# Substitutions in a minibinder against an S24 family peptidase

The target was an S24 family peptidase from Gammaproteobacteria, possibly a single domain of the protein. Its site combined strands and loops, offering hydrophobic side chains, with polar and charged residues on short helices. The binder was a 64-residue miniprotein with an N-terminal loop and two helices.

Target sequence: MIELIEGDTPNEVRELPEQYAAIPQLTAIAAAGNGHLNDHVEVNGGLVFKREWLHRKGLKPQHLIAFYAEGHSMEPTIADGDVLLLDKSQTDPVTRGIYAIRRPNGEISVKRLIQSLTGRWTIRSDNDDKRQFPDEPVSQDEMEGLAILGRIVWHAGVL

Starting binder: DRIRVTEEEIKKIFEQNLKEIIYDFLERLKSGEDSLEEAEREFIKDLKIVFEFFDALLEALKSQ

The predicted pose of the binder on its target:
């Protein structure tokens, strides 16, 4: 948390101790949708992690983005409202990994990528309601048109 | 599950990731474990990752 402390000199911003890294957060958009309220609610615009903890997990702060999950397509794995960490250095998909992907129309969503024994990729929503959240088999050409923005490496939510 | 972005958020993400890239570069030089060339290579690699991600966010912004 950063505070402005007024003193005899110009106002100084109290910086985050060096052992902590601030991870920028996208979900300020959902809070920002009300404009005025965002200015009063957004204290530092992100999540804070100990650098040592990130290091032990093999994560580098400069590669991380945080955001809130919206929707039910990845339930029960990721719940609506969960906070997620995206590692944008991991763009080569590994089967069963969860990724932020951008479609040709520019939309970004969070999905699991599954590679079959024959090598074909499928975009999977973890939600079992397949009428609403069908699996999407992907051809080689479609896979080339899919931008993998990074891997979801951590999540947290209120139970 | 659609991710939505604003120009302000894209700028904030870019700024904060750049600060961490610079921090990492300076720490590599300070530690002495990396040569200047090694530290520069990691710096450039990190910049490429950020720019590629930034391009993707700008494309998403255009679709909103």
């Amino acid at each position: 948390m950063i505070e402005l402390i007024e003193g005899d000199t110009p106002n100084e911003v109290r910086e985050l101790p060096e052992q902590y890294a601030a991870i920028p957060q996208l979900t300020a958009i959902a809070a920002a949708g009300n404009g005025h309220l965002n200015d009063h609610v957004e204290v530092n615009g992100g999540l804070v992690f100990k650098r040592e903890w990130l290091h032990r997990k093999g994560l580098k702060p400069q590669h991380l983005i945080a955001f809130y999950a919206e929707g039910h397509s990845m339930e029960p794995t990721i719940a609506d409202g969960d906070v997620l960490l995206l590692d944008k250095s991991q763009t080569d998909p590994v089967t069963r990994g969860i990724y932020a992907i951008r479609r040709p129309n520019g939309e970004i969503s969070v999905k699991r990528l599954i590679q079959s024994l024959t090598g074909r990729w499928t975009i999977r929503s973890d939600n079992d309601d397949k009428r609403q959240f069908p699996d999407e088999p992907v051809s080689q050409d479609e896979m080339e048109g899919l931008a993998i923005l990074g891997r979801i490496v951590w999540h947290a939510g209120v139970l | 599950d659609r991710i939505r972005v604003t120009e302000e958020e894209i700028k904030k993400i870019f700024e904060q990731n750049l600060k961490e890239i610079i921090y990492d570069f300076l720490e590599r030089l300070k530690s002495g474990e990396d040569s200047l060339e090694e530290a520069e290579r990691e710096f450039i690699k990190d910049l490429k990752i950020v720019f590629e991600f930034f391009d993707a966010l700008l494309e998403a912004l255009k679709s909103q």

All structures and outcomes here were computed, with binding judged from predicted interfaces rather than measured. Substitutions were made in the binder, and each candidate was compared with the running best, initially the starting design.

## Ile13→Val + Tyr23→Asn + Asp24→Leu

On the binder's first helix, Ile13 lay against target Pro24, Leu26 and Ile65, Tyr23 hydrogen-bonded to target Glu18 and touched Arg51, and Asp24 met target Gln62. Predicted affinity was far lower. Val13 and Leu24 kept those partners, but Asn23 made no lasting contact, and binder Gln16 and Asn17 lost hydrogen bonds to the target backbone. Removing the aromatic ring may have loosened the helix's seating.

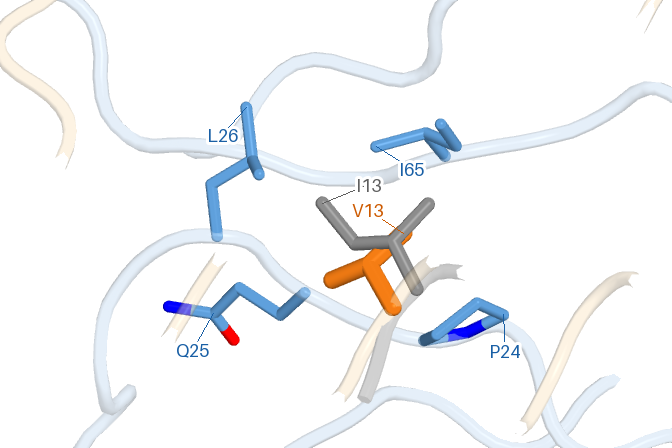
Ile13→Val near target Pro24, Leu26 and Ile65, with the old side chain gray, the new one orange and target residues blue. Only one of the repeated predictions is pictured each time, with dashes for its possible hydrogen bonds; a bond that most other predictions lack is treated as absent in the text.

## Asp1→Thr + Asp46→Tyr

Terminal Asp1 hydrogen-bonded to target Ser73 and the His72 backbone, while Asp46, on the second helix, bonded to target Gln62 and His63. Computed binding fell sharply. The binder could not be placed reliably, leaving no contacts to explain the drop, though tyrosine may have been too bulky for Asp46's polar niche.

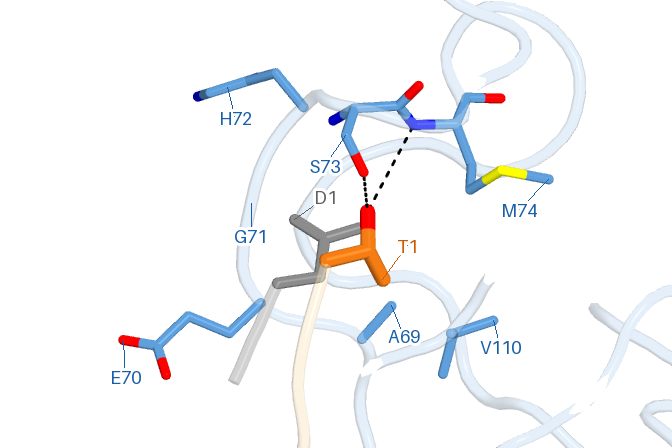
Asp1→Thr beside target Glu70, His72 and Ser73.

## Ile3→Leu + Ile21→Leu + Phe53→Tyr

Loop residue Ile3 touched target Leu26, Phe67 and Ile108, and Ile21 met target Gln62. Phe53, on the second helix, rested against target Ile65, Leu86, Lys88 and Leu149. The predicted effect was strongly negative. Only Leu3's contact with Leu26 disappeared, which explained little; Tyr53's hydroxyl may have suited its largely hydrophobic surroundings poorly.

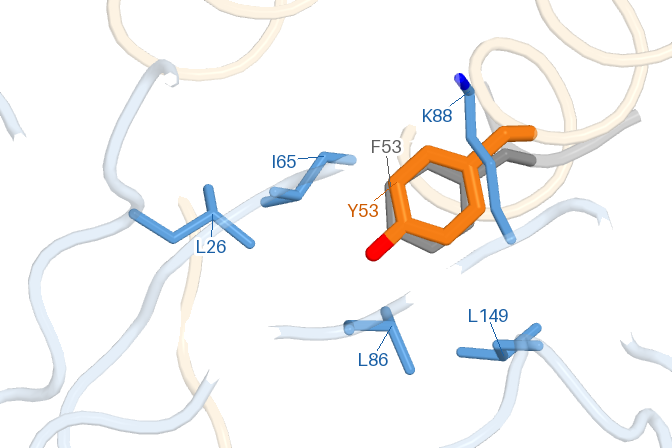
Phe53→Tyr among target Ile65, Leu86, Lys88 and Leu149.

## Ile21→Val + Glu42→Val

Ile21 leaned on target Gln62, and Glu42, on the second helix, grazed target Lys60. This candidate ranked about level and was not kept. Both valines preserved those contacts, suggesting some tolerance at these positions.

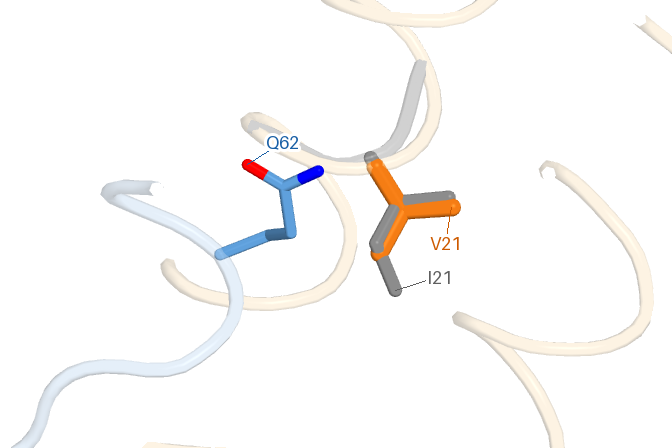
Ile21→Val next to target Gln62.

## Ile21→Ala + Ala60→Ile

Ile21 touched target Gln62, while Ala60, near the binder's C-terminus, met target Ile108. The pair was predicted to improve binding and became the running best. Both contacts persisted, binder Glu9 gained a hydrogen bond to the target Thr27 backbone, and binder Asn17 reached Gln62. Binder Ile3 lost its backbone bond to Ile108, and Phe53 left Leu149. Ile60 may have covered Ile108 better, but neither substitution was tested alone.

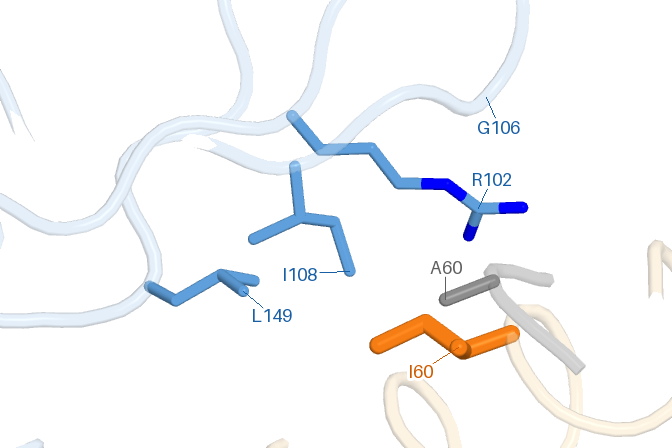
Ala60→Ile near target Arg102, Ile108 and Leu149.

## Ile3→Leu + Val5→Met + Asp24→Ile

Ile3 sat against target Phe67 and Ile108, its loop neighbor Val5 against target Leu26, and Asp24 just brushed target Gln62. The candidate ranked far lower. Leu3 traded Phe67 for Leu26, Met5 stayed on Leu26, and Ile24 made only glancing contacts. Binder Asn17 also slipped off Gln62, hinting at a subtle shift in fit.

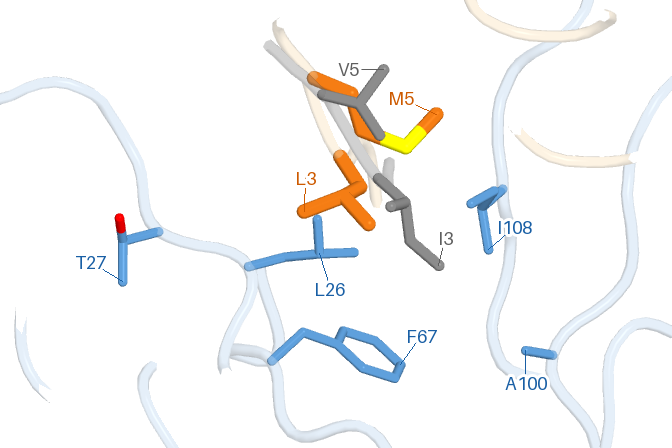
Ile3→Leu + Val5→Met by target Leu26, Phe67 and Ile108.

## Ile13→Val + Glu27→Lys

Ile13 covered target Pro24, Leu26 and Ile65, and first-helix Glu27 sat near the like-charged target Glu18. Predicted affinity was essentially unchanged, so the running best stood. Val13 kept the same partners, while Lys27 found none. Relieving the apparent repulsion brought no evident benefit.

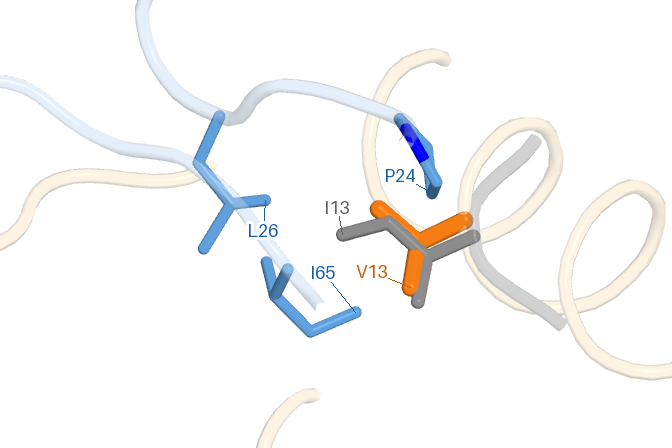
Ile13→Val facing target Pro24, Leu26 and Ile65.

## Ile13→Val + Lys19→Tyr + Ala56→Ile

Ile13 again started on that hydrophobic patch, Lys19 had no stable partner, and Ala56 skimmed target Arg102 and Leu149. The predicted effect was neutral, and nothing was carried forward. Val13 lost Leu26, Tyr19 grazed target Arg51, and Ile56 settled against Leu149. Valine thus seemed tolerable at position 13, pointing to its companion substitutions in the first candidate's decline.

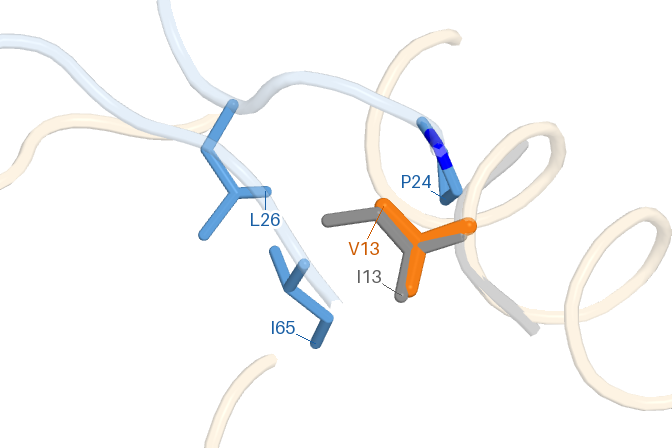
Ile13→Val with target Pro24, Leu26 and Ile65.

## Glu9→Gln + Asn17→Leu + Asp24→Asn

On the first helix, Glu9 hydrogen-bonded to target Thr27, Asn17 bonded to target Lys88 and the Leu64 backbone, and Asp24 lightly touched target Gln62. Computed binding went down steeply. Gln9 switched to the target Leu26 backbone, and Asn24 pressed on Gln62. Leu17 reached target Pro24 and Ile65 but could not form asparagine's hydrogen bonds, probably a poor exchange.

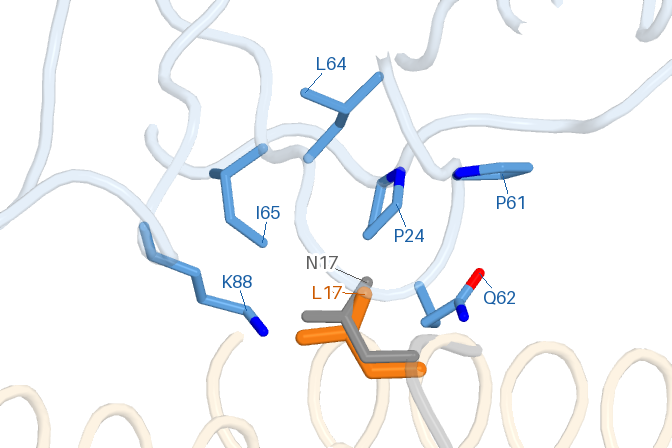
Asn17→Leu amid target Pro24, Leu64, Ile65 and Lys88.

## Ile13→Tyr + Glu20→Ala + Ala21→Leu

Ile13 occupied its hydrophobic patch, Glu20 formed a salt bridge with target Arg51, and Ala21 met target Gln62. These substitutions were predicted to impair binding severely. Tyr13 exchanged target Leu26 for Lys88, Ala20 gave up the salt bridge, and Leu21 hardly reached Gln62. Both the lost charge pair and the added bulk could have contributed.

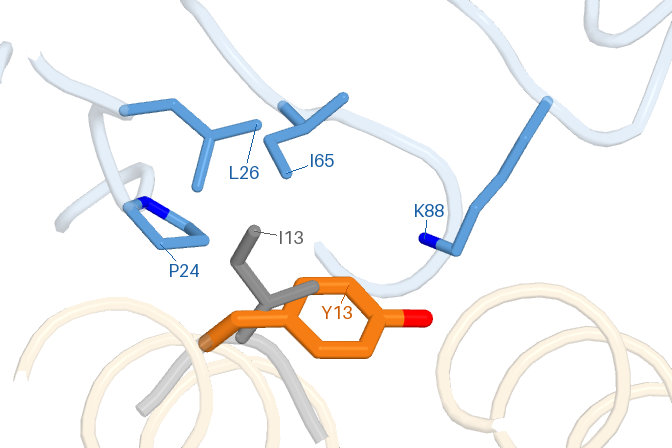
Ile13→Tyr near target Pro24, Leu26, Ile65 and Lys88.

## Ile3→Leu + Glu20→Tyr + Asp46→Ser

Ile3 contacted target Phe67 and Ile108, Glu20 paired with target Arg51, and Asp46 bonded to target Gln62 and His63. Predicted affinity was much lower. Leu3 added target Leu26, and Tyr20 gained target Ala21 and a bond to the Ala22 backbone. These additions apparently could not offset losing the salt bridge and, with Ser46, the Gln62 bond.

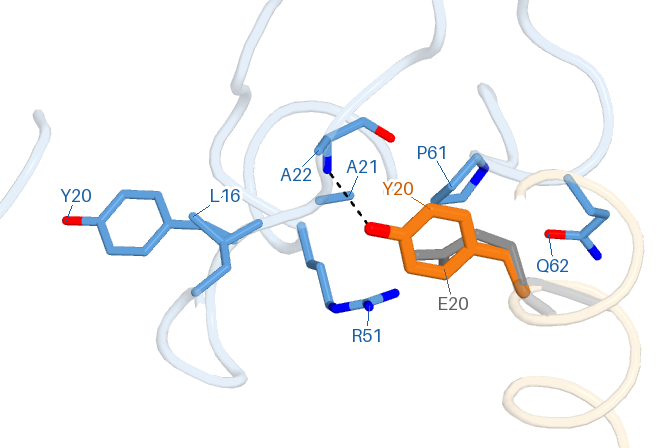
Glu20→Tyr beside target Ala21, Ala22 and Arg51.

## Val50→Asn + Glu59→Leu

On the second helix, Val50 brushed target Gln62 and Lys88, and Glu59 brushed target Arg102. The candidate ranked lower. Asn50 gained a hydrogen bond to Lys88 while Leu59 stayed marginal, so the contacts offered no clear explanation. Asparagine's weaker helix preference or the loss of an acid near arginine might have mattered.

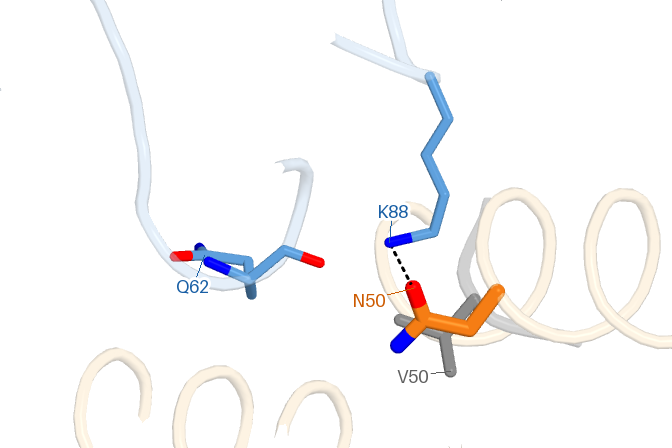
Val50→Asn near target Gln62 and Lys88.

## Gln16→Glu + Asp46→Ser

Gln16 hydrogen-bonded to the target Ala22 backbone, and Asp46 to target Gln62 and His63. The predicted effect was negative. Glu16 retained contact with target Pro24 but lost the bond, plausibly because a carboxylate lacks the amide's donor. Ser46 held only His63, perhaps being too short to engage Gln62 as well.

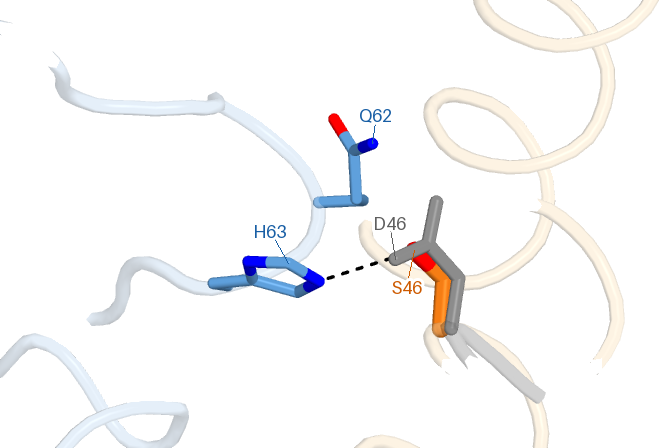
Asp46→Ser opposite target Gln62 and His63.

## Ile3→Val + Glu20→Ser + Asp24→Glu

Ile3 lay on target Phe67 and Ile108, Glu20 bridged to target Arg51, and Asp24 skirted target Gln62. Computed binding dropped a long way. Val3 added target Leu26 and Glu24 remained peripheral, but Ser20 had no salt bridge, a likely cost. Binder Glu9 also lost its bond to the target Thr27 backbone, and binder Glu42 a salt bridge to target Lys60.

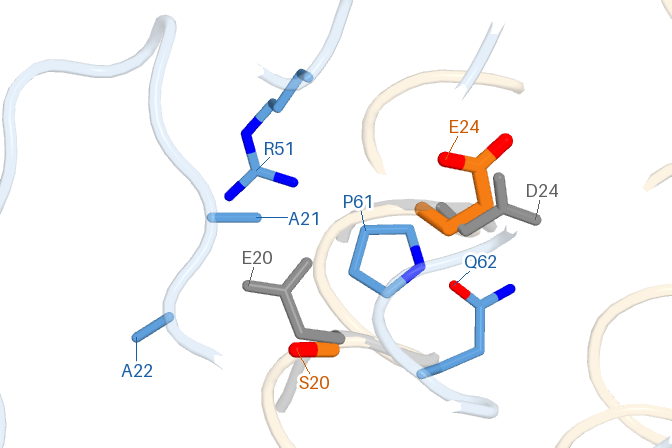
Glu20→Ser + Asp24→Glu near target Arg51, Pro61 and Gln62.

## Glu20→Pro + Tyr23→Phe + Asp24→Arg

Glu20 and Tyr23 flanked target Arg51, Tyr23 also bonded to target Glu18, and Asp24 grazed target Gln62. The predicted effect was heavily negative. No trustworthy binding arrangement emerged. Proline could have disrupted the helix, phenylalanine lacked the bonding hydroxyl, and arginine brought positive charge to an already basic region.

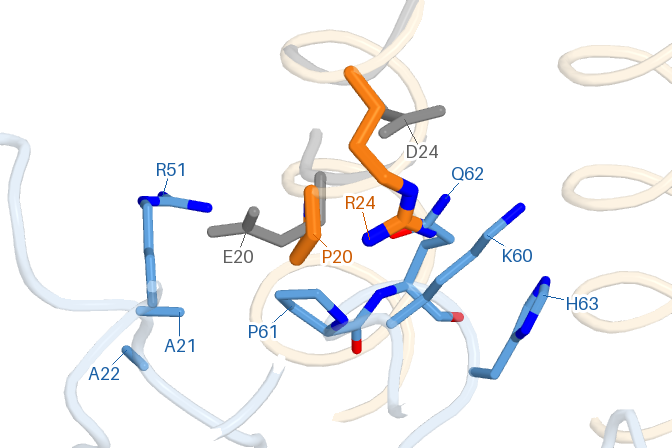
Glu20→Pro + Asp24→Arg, overlaid on the earlier design's pose, near target Arg51, Lys60 and Gln62.

## Asp1→Ser + Val50→Ile + Asp55→Glu

Asp1 bonded to target Ser73 and touched Ser109, Val50 skimmed target Gln62 and Lys88, and Asp55 had no consistent partner. Predicted affinity was higher, making this the running best. Ser1 now lay against target Glu70, Ile50 remained marginal, and Glu55 stayed unengaged. The contacts left the gain largely unexplained, although removing an acid near Glu70 or favoring the second helix's fold may have helped.

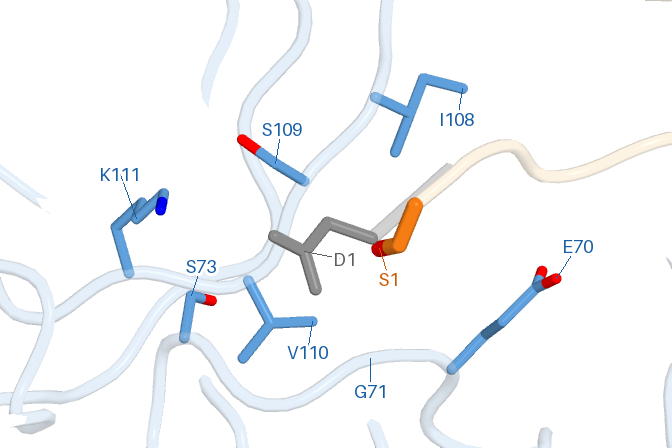
Asp1→Ser by target Glu70, Ser73 and Ser109.

## Ser1→Val + Asn17→Met

Ser1 touched target Glu70, while Asn17 bonded to target Lys88 and the Leu64 backbone. Computed binding went down. Val1 gained a backbone bond with target Ile108, but Met17 made only packing contacts with target Ile65 and Lys88. Binder Ile3 also left target Phe67, and binder Glu9 loosened from target Thr27. As with leucine, the missing hydrogen bonds at position 17 were a plausible cost.

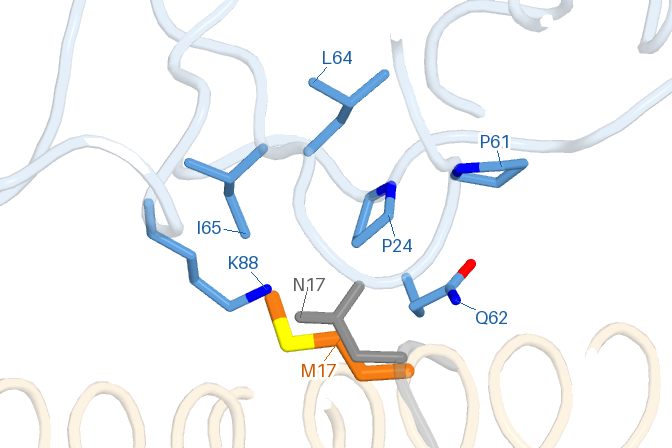
Asn17→Met among target Leu64, Ile65 and Lys88.

## Asn17→Gln + Phe53→Lys + Glu59→Ser

Asn17 held its Leu64 and Lys88 bonds, Phe53 covered target Ile65, Leu86 and Lys88, and Glu59 now formed a salt bridge with target Arg102. This candidate ranked much lower. Gln17 preserved the bonds and added one to the target Gln62 backbone, while Ser59 hydrogen-bonded to Arg102. Lys53 touched only the like-charged Lys88, so abandoning the hydrophobic patch seemed the likeliest problem.

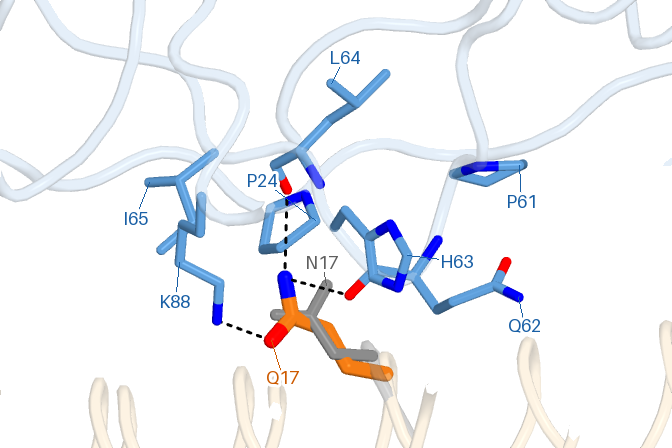
Asn17→Gln near target Gln62, Leu64 and Lys88.

## What the target wants from a binder

The overall best carried Asp1→Ser + Ile21→Ala + Val50→Ile + Asp55→Glu + Ala60→Ile. It ranked higher than the start, with a confidently predicted interface.

Final binder: SRIRVTEEEIKKIFEQNLKEAIYDFLERLKSGEDSLEEAEREFIKDLKIIFEFFEALLEILKSQ

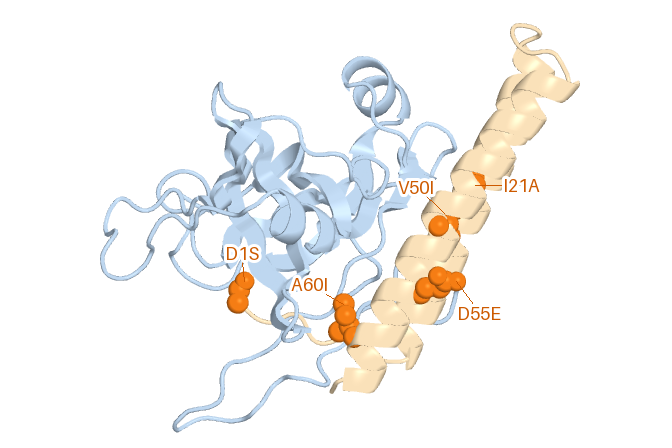
The final complex, with the target pale blue, the binder pale orange and side chains differing from the start as orange spheres.

The predictions favored hydrophobic coverage of the target's strands and nearby loop: binder Ile3 on Phe67 and Ile108, Val5 on Leu26, isoleucine or valine at 13, Phe53 on Ile65 and Leu86, and Ile60 on Ile108. Around this, they favored specific polar partners: binder Glu9 for Thr27, amides at 16 and 17 for the target backbone, Glu20 for Arg51, Tyr23 for Glu18, and Asp46 for Gln62 and His63. Small residues suited binder positions 1 and 21.

The predictions argued against hydrophobic replacements for Asn17, removing Glu20's charge, or making position 53 more polar. Every candidate altering Ile3 or Asp24 also fared much worse, although Asp24's light contact did not explain why. Because substitutions always came in groups, these preferences remain inferences about individual positions.